# Single edits to a nanobody against Hydra vulgaris acylphosphatase

Target, acylphosphatase from Hydra vulgaris: MASPGYNVTVFFEVFGKVQNVFFRKYTQKNARILGLTGWVMNTKENTVVGVIQGNEESVNKMKQWLTNEGSPKSKIEKCLFREEIASSFNTFDIRK

Starting nanobody, numbered sequentially along the chain: EVQLVESGGGLVQAGGSLRLSCVASGITVDDSLLAWYRQPPGNERDWVATIFREAIFYADSVKGRFTVSRDNAKNTLYLQMNSLEPEDTATYYCWDYGESIWGQGTLVTVSS

Here is the predicted structure of the unmutated complex.
């Protein structure tokens, strides 16, 4: 049940064995299941970055997944979050 | 080759303002995930702000005083710094997350 509050927008960066392990695809899948919008992409320093937006409960669930689980073959060492209220996206995409 | 070149730093009195520029080549500022970081003398780099399209994220220490903007025609990212304090003294860098590249930095010194 969505709260009538506000959308939370979170930038994330995930460190570890997170590229070439389907991390972006699993991120997109989980974001869509949770009703989140935003995007995800790889960086040349072998991290995964992105933005998620949605209600606070769903964003918190996604933060826990990004920090503690990730894709099946990933090994997450660290995850950084930066938070803002009031921006919007229409979809959740993988960026190149 | 991606390059980021910062400029606009200098000496300014507390309470003053400066606008920093980051001219990009090899990427477009309107479709890149970019950030400003700063490195105070003798300290590690601190995050200042991140921008992607309309989404802008600020460190708590600079909210309400600093504003990030872009000029797409000049392929330039800006950091407008107002109400400067001595604690804002640092070398300021722009950063491109996708290419994982820094600029050379521009020094801002805020005197009391």
């Amino acid at each position: 049940m969505a709260s009538p509050g506000y959308n939370v927008t979170v930038f994330f960066e995930v460190f570890g064995k997170v590229q070439n392990v389907f991390f972006r695809k699993y991120t997109q899948k989980n974001a869509r299941i949770l009703g989140l919008t935003g995007w995800v992409m790889n960086t040349k320093e072998n991290t995964v970055v992105g933005v998620i937006q949605g209600n606070e409960e769903s964003v918190n669930k996604m933060k826990q997944w990004l920090t503690n689980e990730g894709s099946p073959k990933s090994k997450i060492e660290k995850c950084l979050f930066r938070e803002e209220i009031a921006s919007s996206f229409n979809t959740f995409d993988i960026r190149k | 080759e991606v390059q980021l070149v910062e400029s606009g730093g200098g000496l300014v009195q507390a309470g003053g303002s400066l606008r920093l520029s980051c001219v990009a080549s090899g990427i477009t500022v309107d479709d890149s995930l970019l950030a400003w970081y700063r490195q105070p003398p003798g300290n590690e780099r601190d995050w200042v702000a991140t921008i992607f399209r309309e989404a802008i994220f600020y460190a708590d220490s600079v909210k309400g005083r600093f504003t990030v903007s872009r000029d797409n025609a000049k392929n330039t990212l800006y950091l407008q710094m107002n109400s400067l304090e001595p604690e804002d003294t640092a070398t300021y860098y722009c950063w491109d997350y996708g290419e994982s590249i820094w600029g050379q930095g521009t020094l801002v010194t805020v005197s009391s």

All structures and outcomes were computed rather than measured, with each edit's effect inferred from the predicted interface.

## Round 1: aspartate in place of Ser100

With aspartate in place of Ser100 in CDR3, the binder was a weaker predicted hit than the starting design, which remained the template. Serine had rested against target Lys44 and Glu45 and hydrogen-bonded to the latter's backbone. The variant could not be placed reliably, perhaps because a carboxylate suited the neighbourhood of target Glu45 poorly.

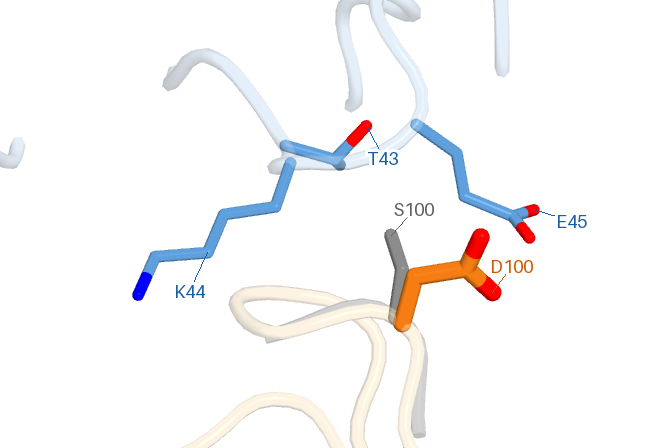
Aspartate (orange) in place of Ser100 (gray), laid onto the template's pose beside target Lys44 and Glu45 (blue). In every panel, a dashed line is a polar contact in that particular model; the description keeps to bonds found in a majority of the models.

## Round 2: threonine in place of Gly98

Against the template, threonine in place of Gly98 in CDR3 left predicted binding about the same. It preserved the backbone-to-backbone hydrogen bond with target Lys44 and added contact with target Met41. The position evidently had room for a side chain, but the edit was not retained.

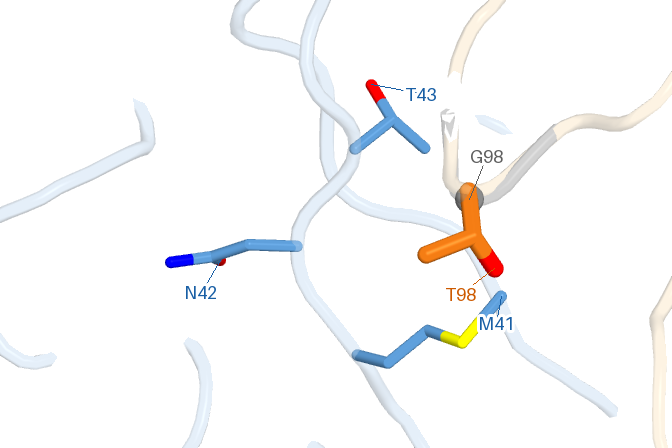
Threonine in place of Gly98, with target Met41, Asn42 and Thr43.

## Round 3: isoleucine in place of Tyr97

In the model, isoleucine in place of Tyr97 made the binder less sticky toward the target. This CDR3 tyrosine had lain against target Phe11, and without it the binding mode became uncertain. A shorter, branched side chain may have been a poor substitute for ring-to-ring contact.

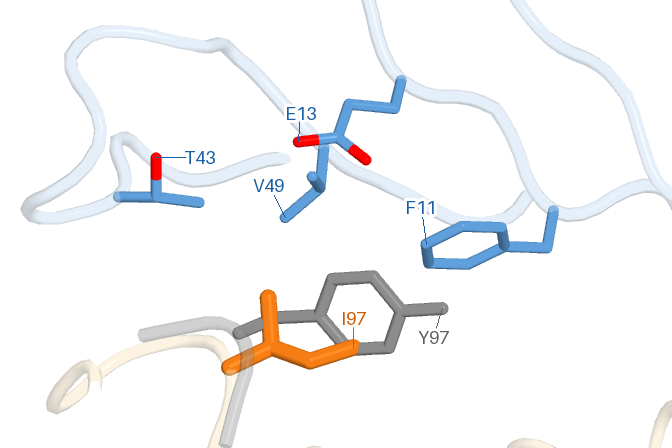
Isoleucine in place of Tyr97, with target Phe11 and Val49.

## Round 4: glutamate in place of Ser100

Glutamate in place of Ser100 rendered the binder less potent in predicted binding. As with aspartate, no dependable arrangement emerged to replace serine's contacts with target Lys44 and Glu45. Both acids probably brought unwelcome bulk and charge to a spot where a small hydroxyl had fitted.

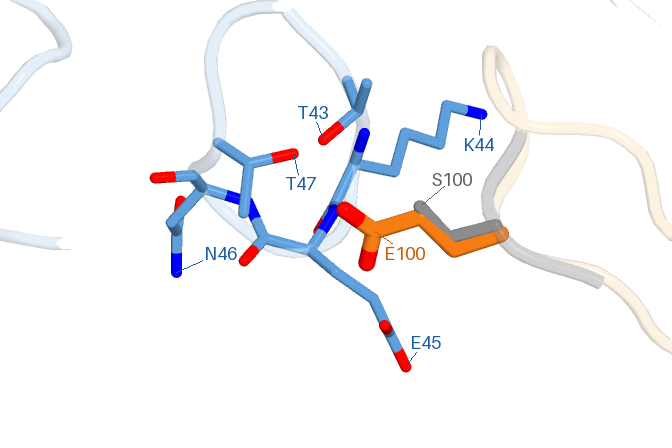
Glutamate in place of Ser100, laid onto the template's pose near target Lys44 and Glu45.

## Round 5: glutamate in place of Gly98

With glutamate in place of Gly98, predicted binding got worse. Glycine had bonded to the backbone of target Lys44, whereas the variant had no well-defined position on the target. Since threonine had been tolerated, the negative charge was a likelier cause than the mere presence of a side chain.

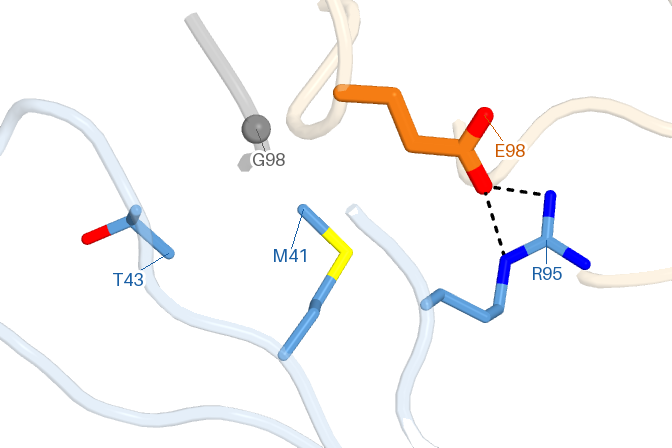
Glutamate in place of Gly98, with target Met41, Thr43 and Arg95.

## Round 6: tyrosine in place of Phe57

The binder with tyrosine in place of Phe57 was a weaker predicted hit than the template. This CDR2 ring had nestled against target strand residues Thr9, Val10, Phe11, Arg82, Glu83 and Glu84. Adding only a hydroxyl left the complex poorly defined, suggesting a snug site with little room at the ring's tip.

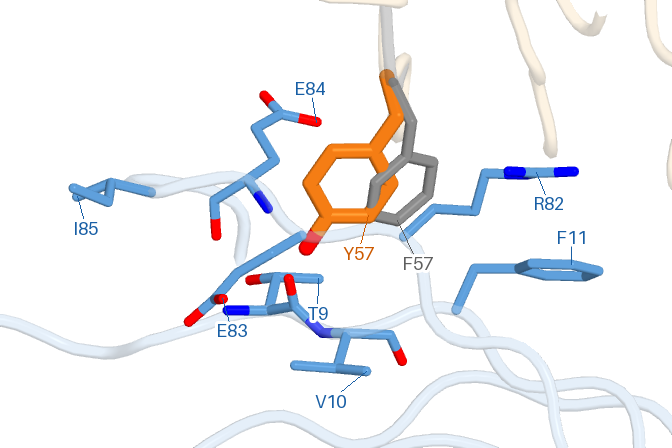
Tyrosine in place of Phe57, laid onto the template's pose among target Thr9, Phe11, Arg82 and Glu84.

## Round 7: tryptophan in place of Glu99

Relative to the template, tryptophan in place of Glu99 was predicted to give a poorer binder. The CDR3 glutamate had both leaned on target Lys44 and formed a salt bridge with it. The variant could not be positioned with confidence, plausibly because a bulky, neutral indole could not replace that charge pairing.

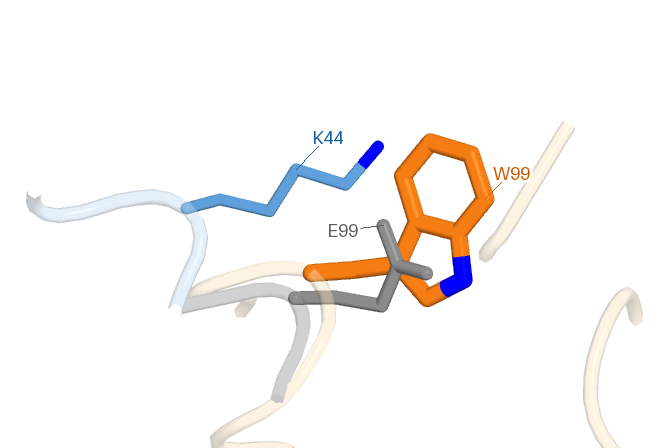
Tryptophan in place of Glu99, with target Lys44.

## Round 8: tyrosine in place of Leu33

Tyrosine in place of Leu33 in CDR1 made the modelled binder less sticky. Leucine had sat against a hydrophobic patch formed by target Phe11, Trp39 and Val49. No trustworthy complex was obtained with tyrosine, whose large, rigid ring may have crowded the patch.

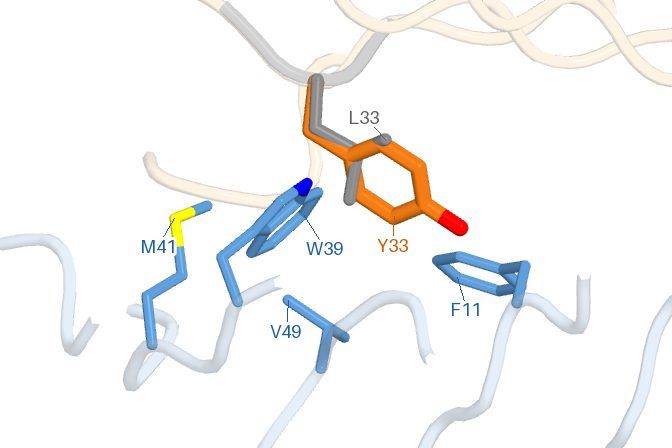
Tyrosine in place of Leu33, laid onto the template's pose with target Phe11, Trp39, Met41 and Val49.

## Round 9: histidine in place of Arg53

Histidine in place of Arg53 in CDR2 left the binder neither more nor less potent in the prediction. Arginine had placed its positive charge near target Arg95, while histidine made no lasting contact. Elsewhere, binder Glu54 reached target Ser87 and binder Lys63 formed a salt bridge with target Glu84. These apparently favorable shifts brought no clear gain, and the template was unchanged.

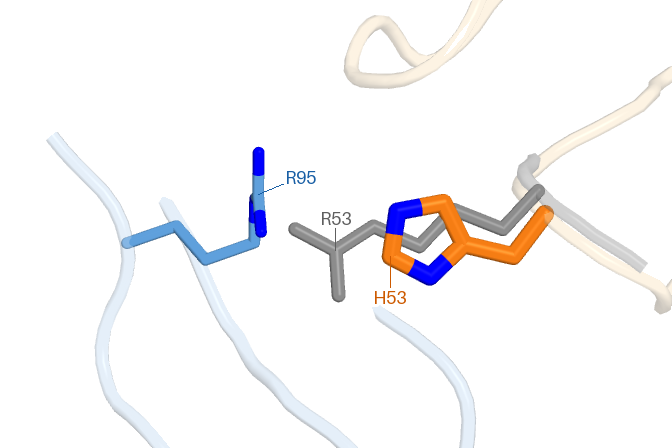
Histidine in place of Arg53, with target Arg95.

## Round 10: arginine in place of Gly98

With arginine in place of Gly98, predicted binding got better, and the variant became the template. Arginine kept the backbone bond to target Lys44, lay against target Met41 and hydrogen-bonded to the backbone of target Lys96. Threonine had touched that methionine without benefit, so the added bond probably mattered, outweighing the like charge of nearby target Arg95. Glutamate's side chain could not have donated such a bond.

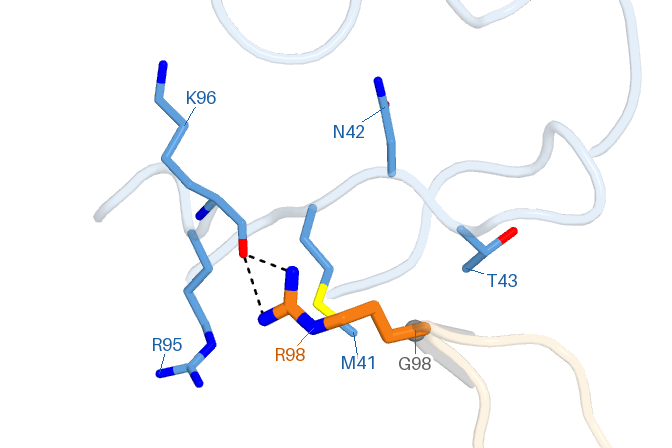
Arginine in place of Gly98, with target Met41, Arg95 and Lys96.

## Round 11: tryptophan in place of Tyr58

With tryptophan in place of Tyr58 in CDR2, the binder was a stronger predicted hit than the template, and the edit was carried forward. Tyrosine had only grazed target Glu84, and tryptophan made no consistent contact. The contacts did not explain the gain.

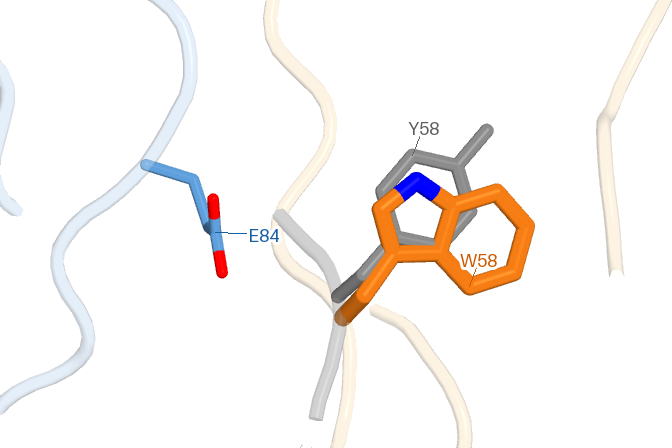
Tryptophan in place of Tyr58, with target Glu84.

## Round 12: methionine in place of Phe52

Against the template, methionine in place of Phe52 in CDR2 was predicted to give a better binder, and it was kept. Phenylalanine had contacted target Trp39, Phe89 and Arg95; methionine stayed on Trp39 and reached target Val51.

Binder Glu54 now met target Phe89, formed a salt bridge with target Arg95 and bonded through its backbone to target Ser87. Binder Asp31 lost its hydrogen bond and salt bridge to that arginine, and binder Arg98 no longer sat close to it. The slimmer, flexible methionine seemed to fit the hydrophobic surface while making room for the glutamate.

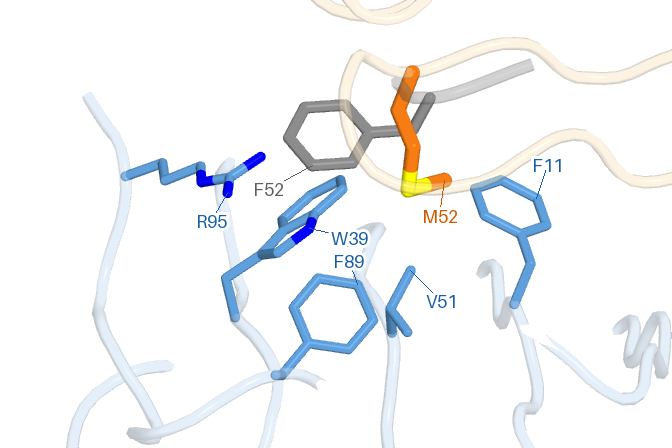
Methionine in place of Phe52, with target Trp39, Val51, Phe89 and Arg95.

## Round 13: asparagine in place of Ile56

Asparagine in place of Ile56 in CDR2 made the binder no more or less sticky in the model, and it was not adopted. Both residues merely brushed target Glu84, consistent with a peripheral position where polarity mattered little.

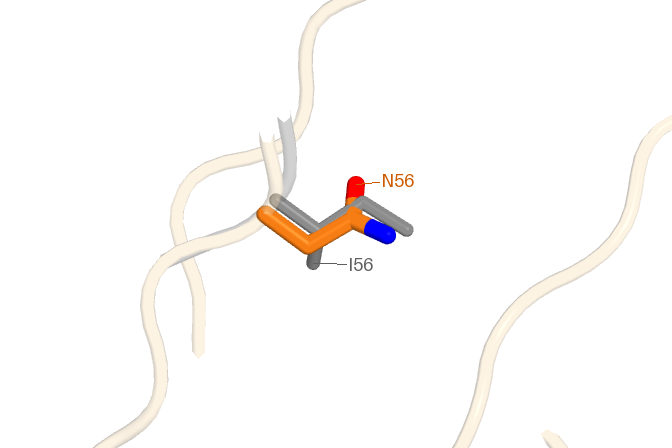
Asparagine in place of Ile56, with no target residue near enough to draw.

## Round 14: tryptophan in place of Glu54

Tryptophan in place of Glu54 in CDR2 rendered the binder far less potent in predicted binding. It still touched target Phe89, but the salt bridge with target Arg95 and the backbone bond to target Ser87 were gone. Aromatic contact apparently could not compensate for these polar interactions.

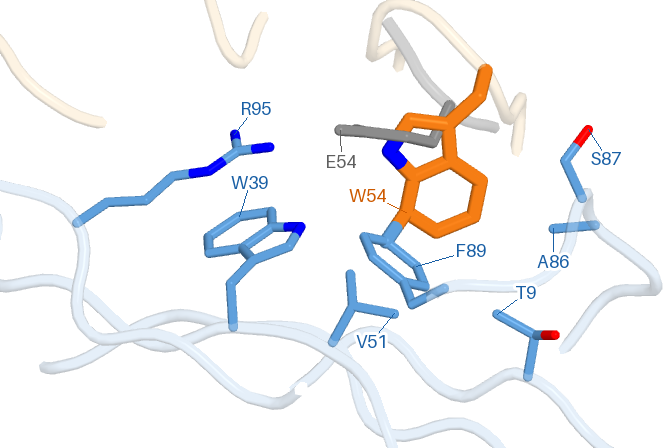
Tryptophan in place of Glu54, with target Ser87, Phe89 and Arg95.

## Round 15: tryptophan in place of Phe57

With tryptophan in place of Phe57, predicted binding got worse. The indole kept much of the old contact, reached target Val51 and hydrogen-bonded to the backbones of target Thr9 and Arg82. However, binder Met52 lost target Val51, and binder Glu54 lost target Ser87 and Phe89. Binder Asp31 paired with target Arg95 again, and binder Arg98 returned near that like charge. The larger ring seemed to win its bonds by displacing its neighbours.

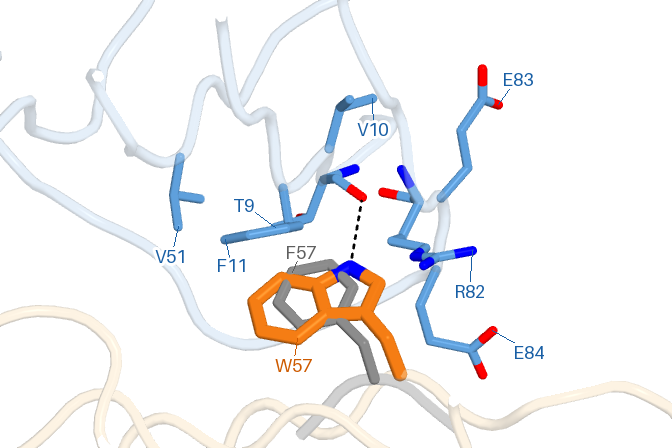
Tryptophan in place of Phe57, with target Thr9, Phe11, Val51 and Arg82.

## Round 16: serine in place of Phe57

The binder with serine in place of Phe57 was a much weaker predicted hit than the template, with no credible binding mode. Serine was probably too small and polar to cover the surface between target Thr9 and Glu84. Together with the tyrosine and tryptophan results, this suggested a site closely matched to phenylalanine.

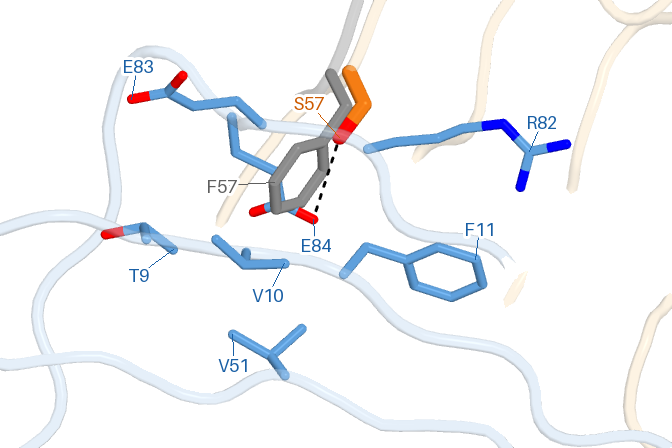
Serine in place of Phe57, with target Thr9, Phe11, Arg82 and Glu84.

## Round 17: asparagine in place of Ser100

Compared with the template, asparagine in place of Ser100 was predicted to yield a poorer binder. It still touched target Lys44 and Glu45 but lost the hydrogen bond to the latter's backbone, and binder Trp95 lost contact with that glutamate. Because a neutral residue also fell short, size and hydrogen-bond geometry probably mattered here, beyond any effect of charge.

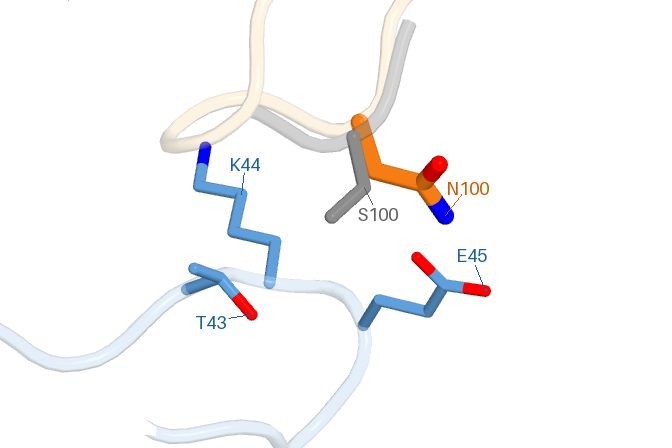
Asparagine in place of Ser100, with target Lys44 and Glu45.

## Round 18: tyrosine in place of Met52

In the model, tyrosine in place of Met52 made the binder far less sticky. Like the original phenylalanine, it contacted target Trp39, Phe89 and Arg95 rather than Val51, and it also hydrogen-bonded to the arginine. Binder Asp31 regained its salt bridge, but binder Glu54 lost target Ser87, Phe89 and Arg95. A ring here appeared to shut out that valuable glutamate.

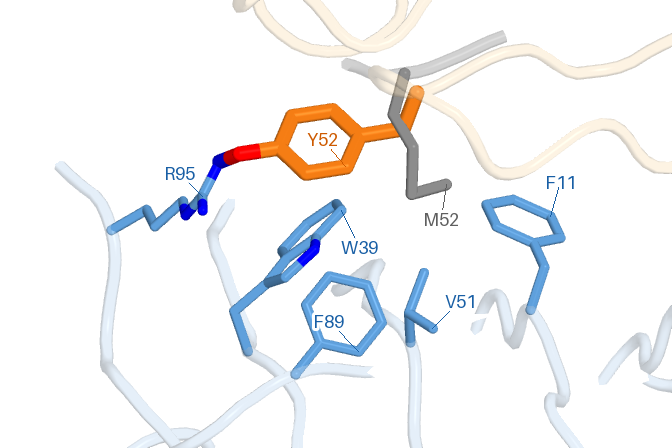
Tyrosine in place of Met52, with target Trp39, Val51, Phe89 and Arg95.

## Round 19: alanine in place of Leu33

Alanine in place of Leu33 rendered the binder more potent in predicted binding, and it was retained. Leucine had touched target Phe11, Trp39, Met41 and Val49, whereas alanine touched only Trp39. Binder Met52 gained contact with target Phe11, and binder Tyr97 with target Val49. Removing bulk apparently let these neighbours settle onto the patch, consistent with the earlier loss on introducing tyrosine.

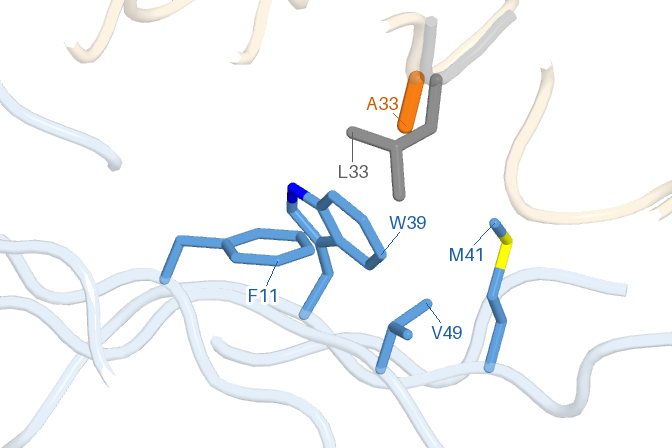
Alanine in place of Leu33, with target Phe11, Trp39, Met41 and Val49.

## The final design

The best design carried Ala33, Met52, Trp58 and Arg98. It had a confidently modelled interface and was predicted to bind far better than the starting nanobody.

Final sequence: EVQLVESGGGLVQAGGSLRLSCVASGITVDDSALAWYRQPPGNERDWVATIMREAIFWADSVKGRFTVSRDNAKNTLYLQMNSLEPEDTATYYCWDYRESIWGQGTLVTVSS

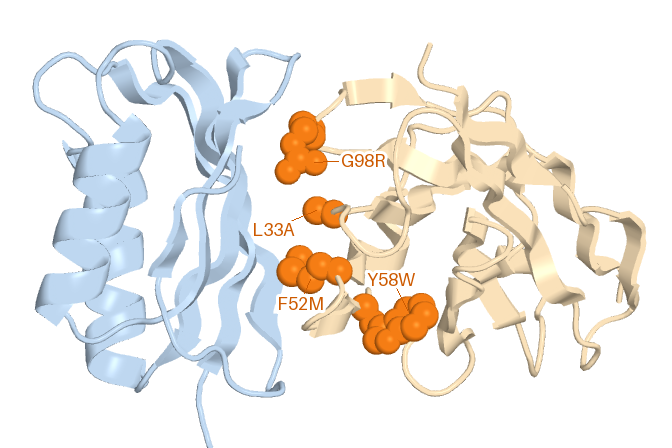
The final complex, with the target pale blue, the binder pale orange and the side chains that differ from the start as orange spheres.

## What the predictions favor for this target

On the target's strands, the predictions favored close fit over bulk. Binder Phe57 suited the site formed by target Thr9 to Phe11 and Arg82 to Glu84. The hydrophobic surface of target Phe11, Trp39, Val49 and Val51 was best covered by a small Ala33, a flexible Met52 and an aromatic Tyr97 on the binder.

At the target's loops, they favored precise polar partners. Binder Glu54 paired with target Arg95, and binder Glu99 with target Lys44. The small binder Ser100 bonded to the backbone of target Lys44 and Glu45, while the long binder Arg98 lay along target Met41 and kept its backbone bond to target Lys44. Binder Trp58 was also preferred, for unclear reasons, although its backbone bonded to target Glu84 in the final model. The single edits at binder positions 53 and 56 made little difference.

The predictions argued against rings at binder positions 33 and 52, larger or smaller residues at 57, acids at 98, anything bulkier than serine at 100, and trading either salt-bridging glutamate for tryptophan. New hydrogen bonds did not improve predicted binding when they came at the cost of a neighbour's contacts.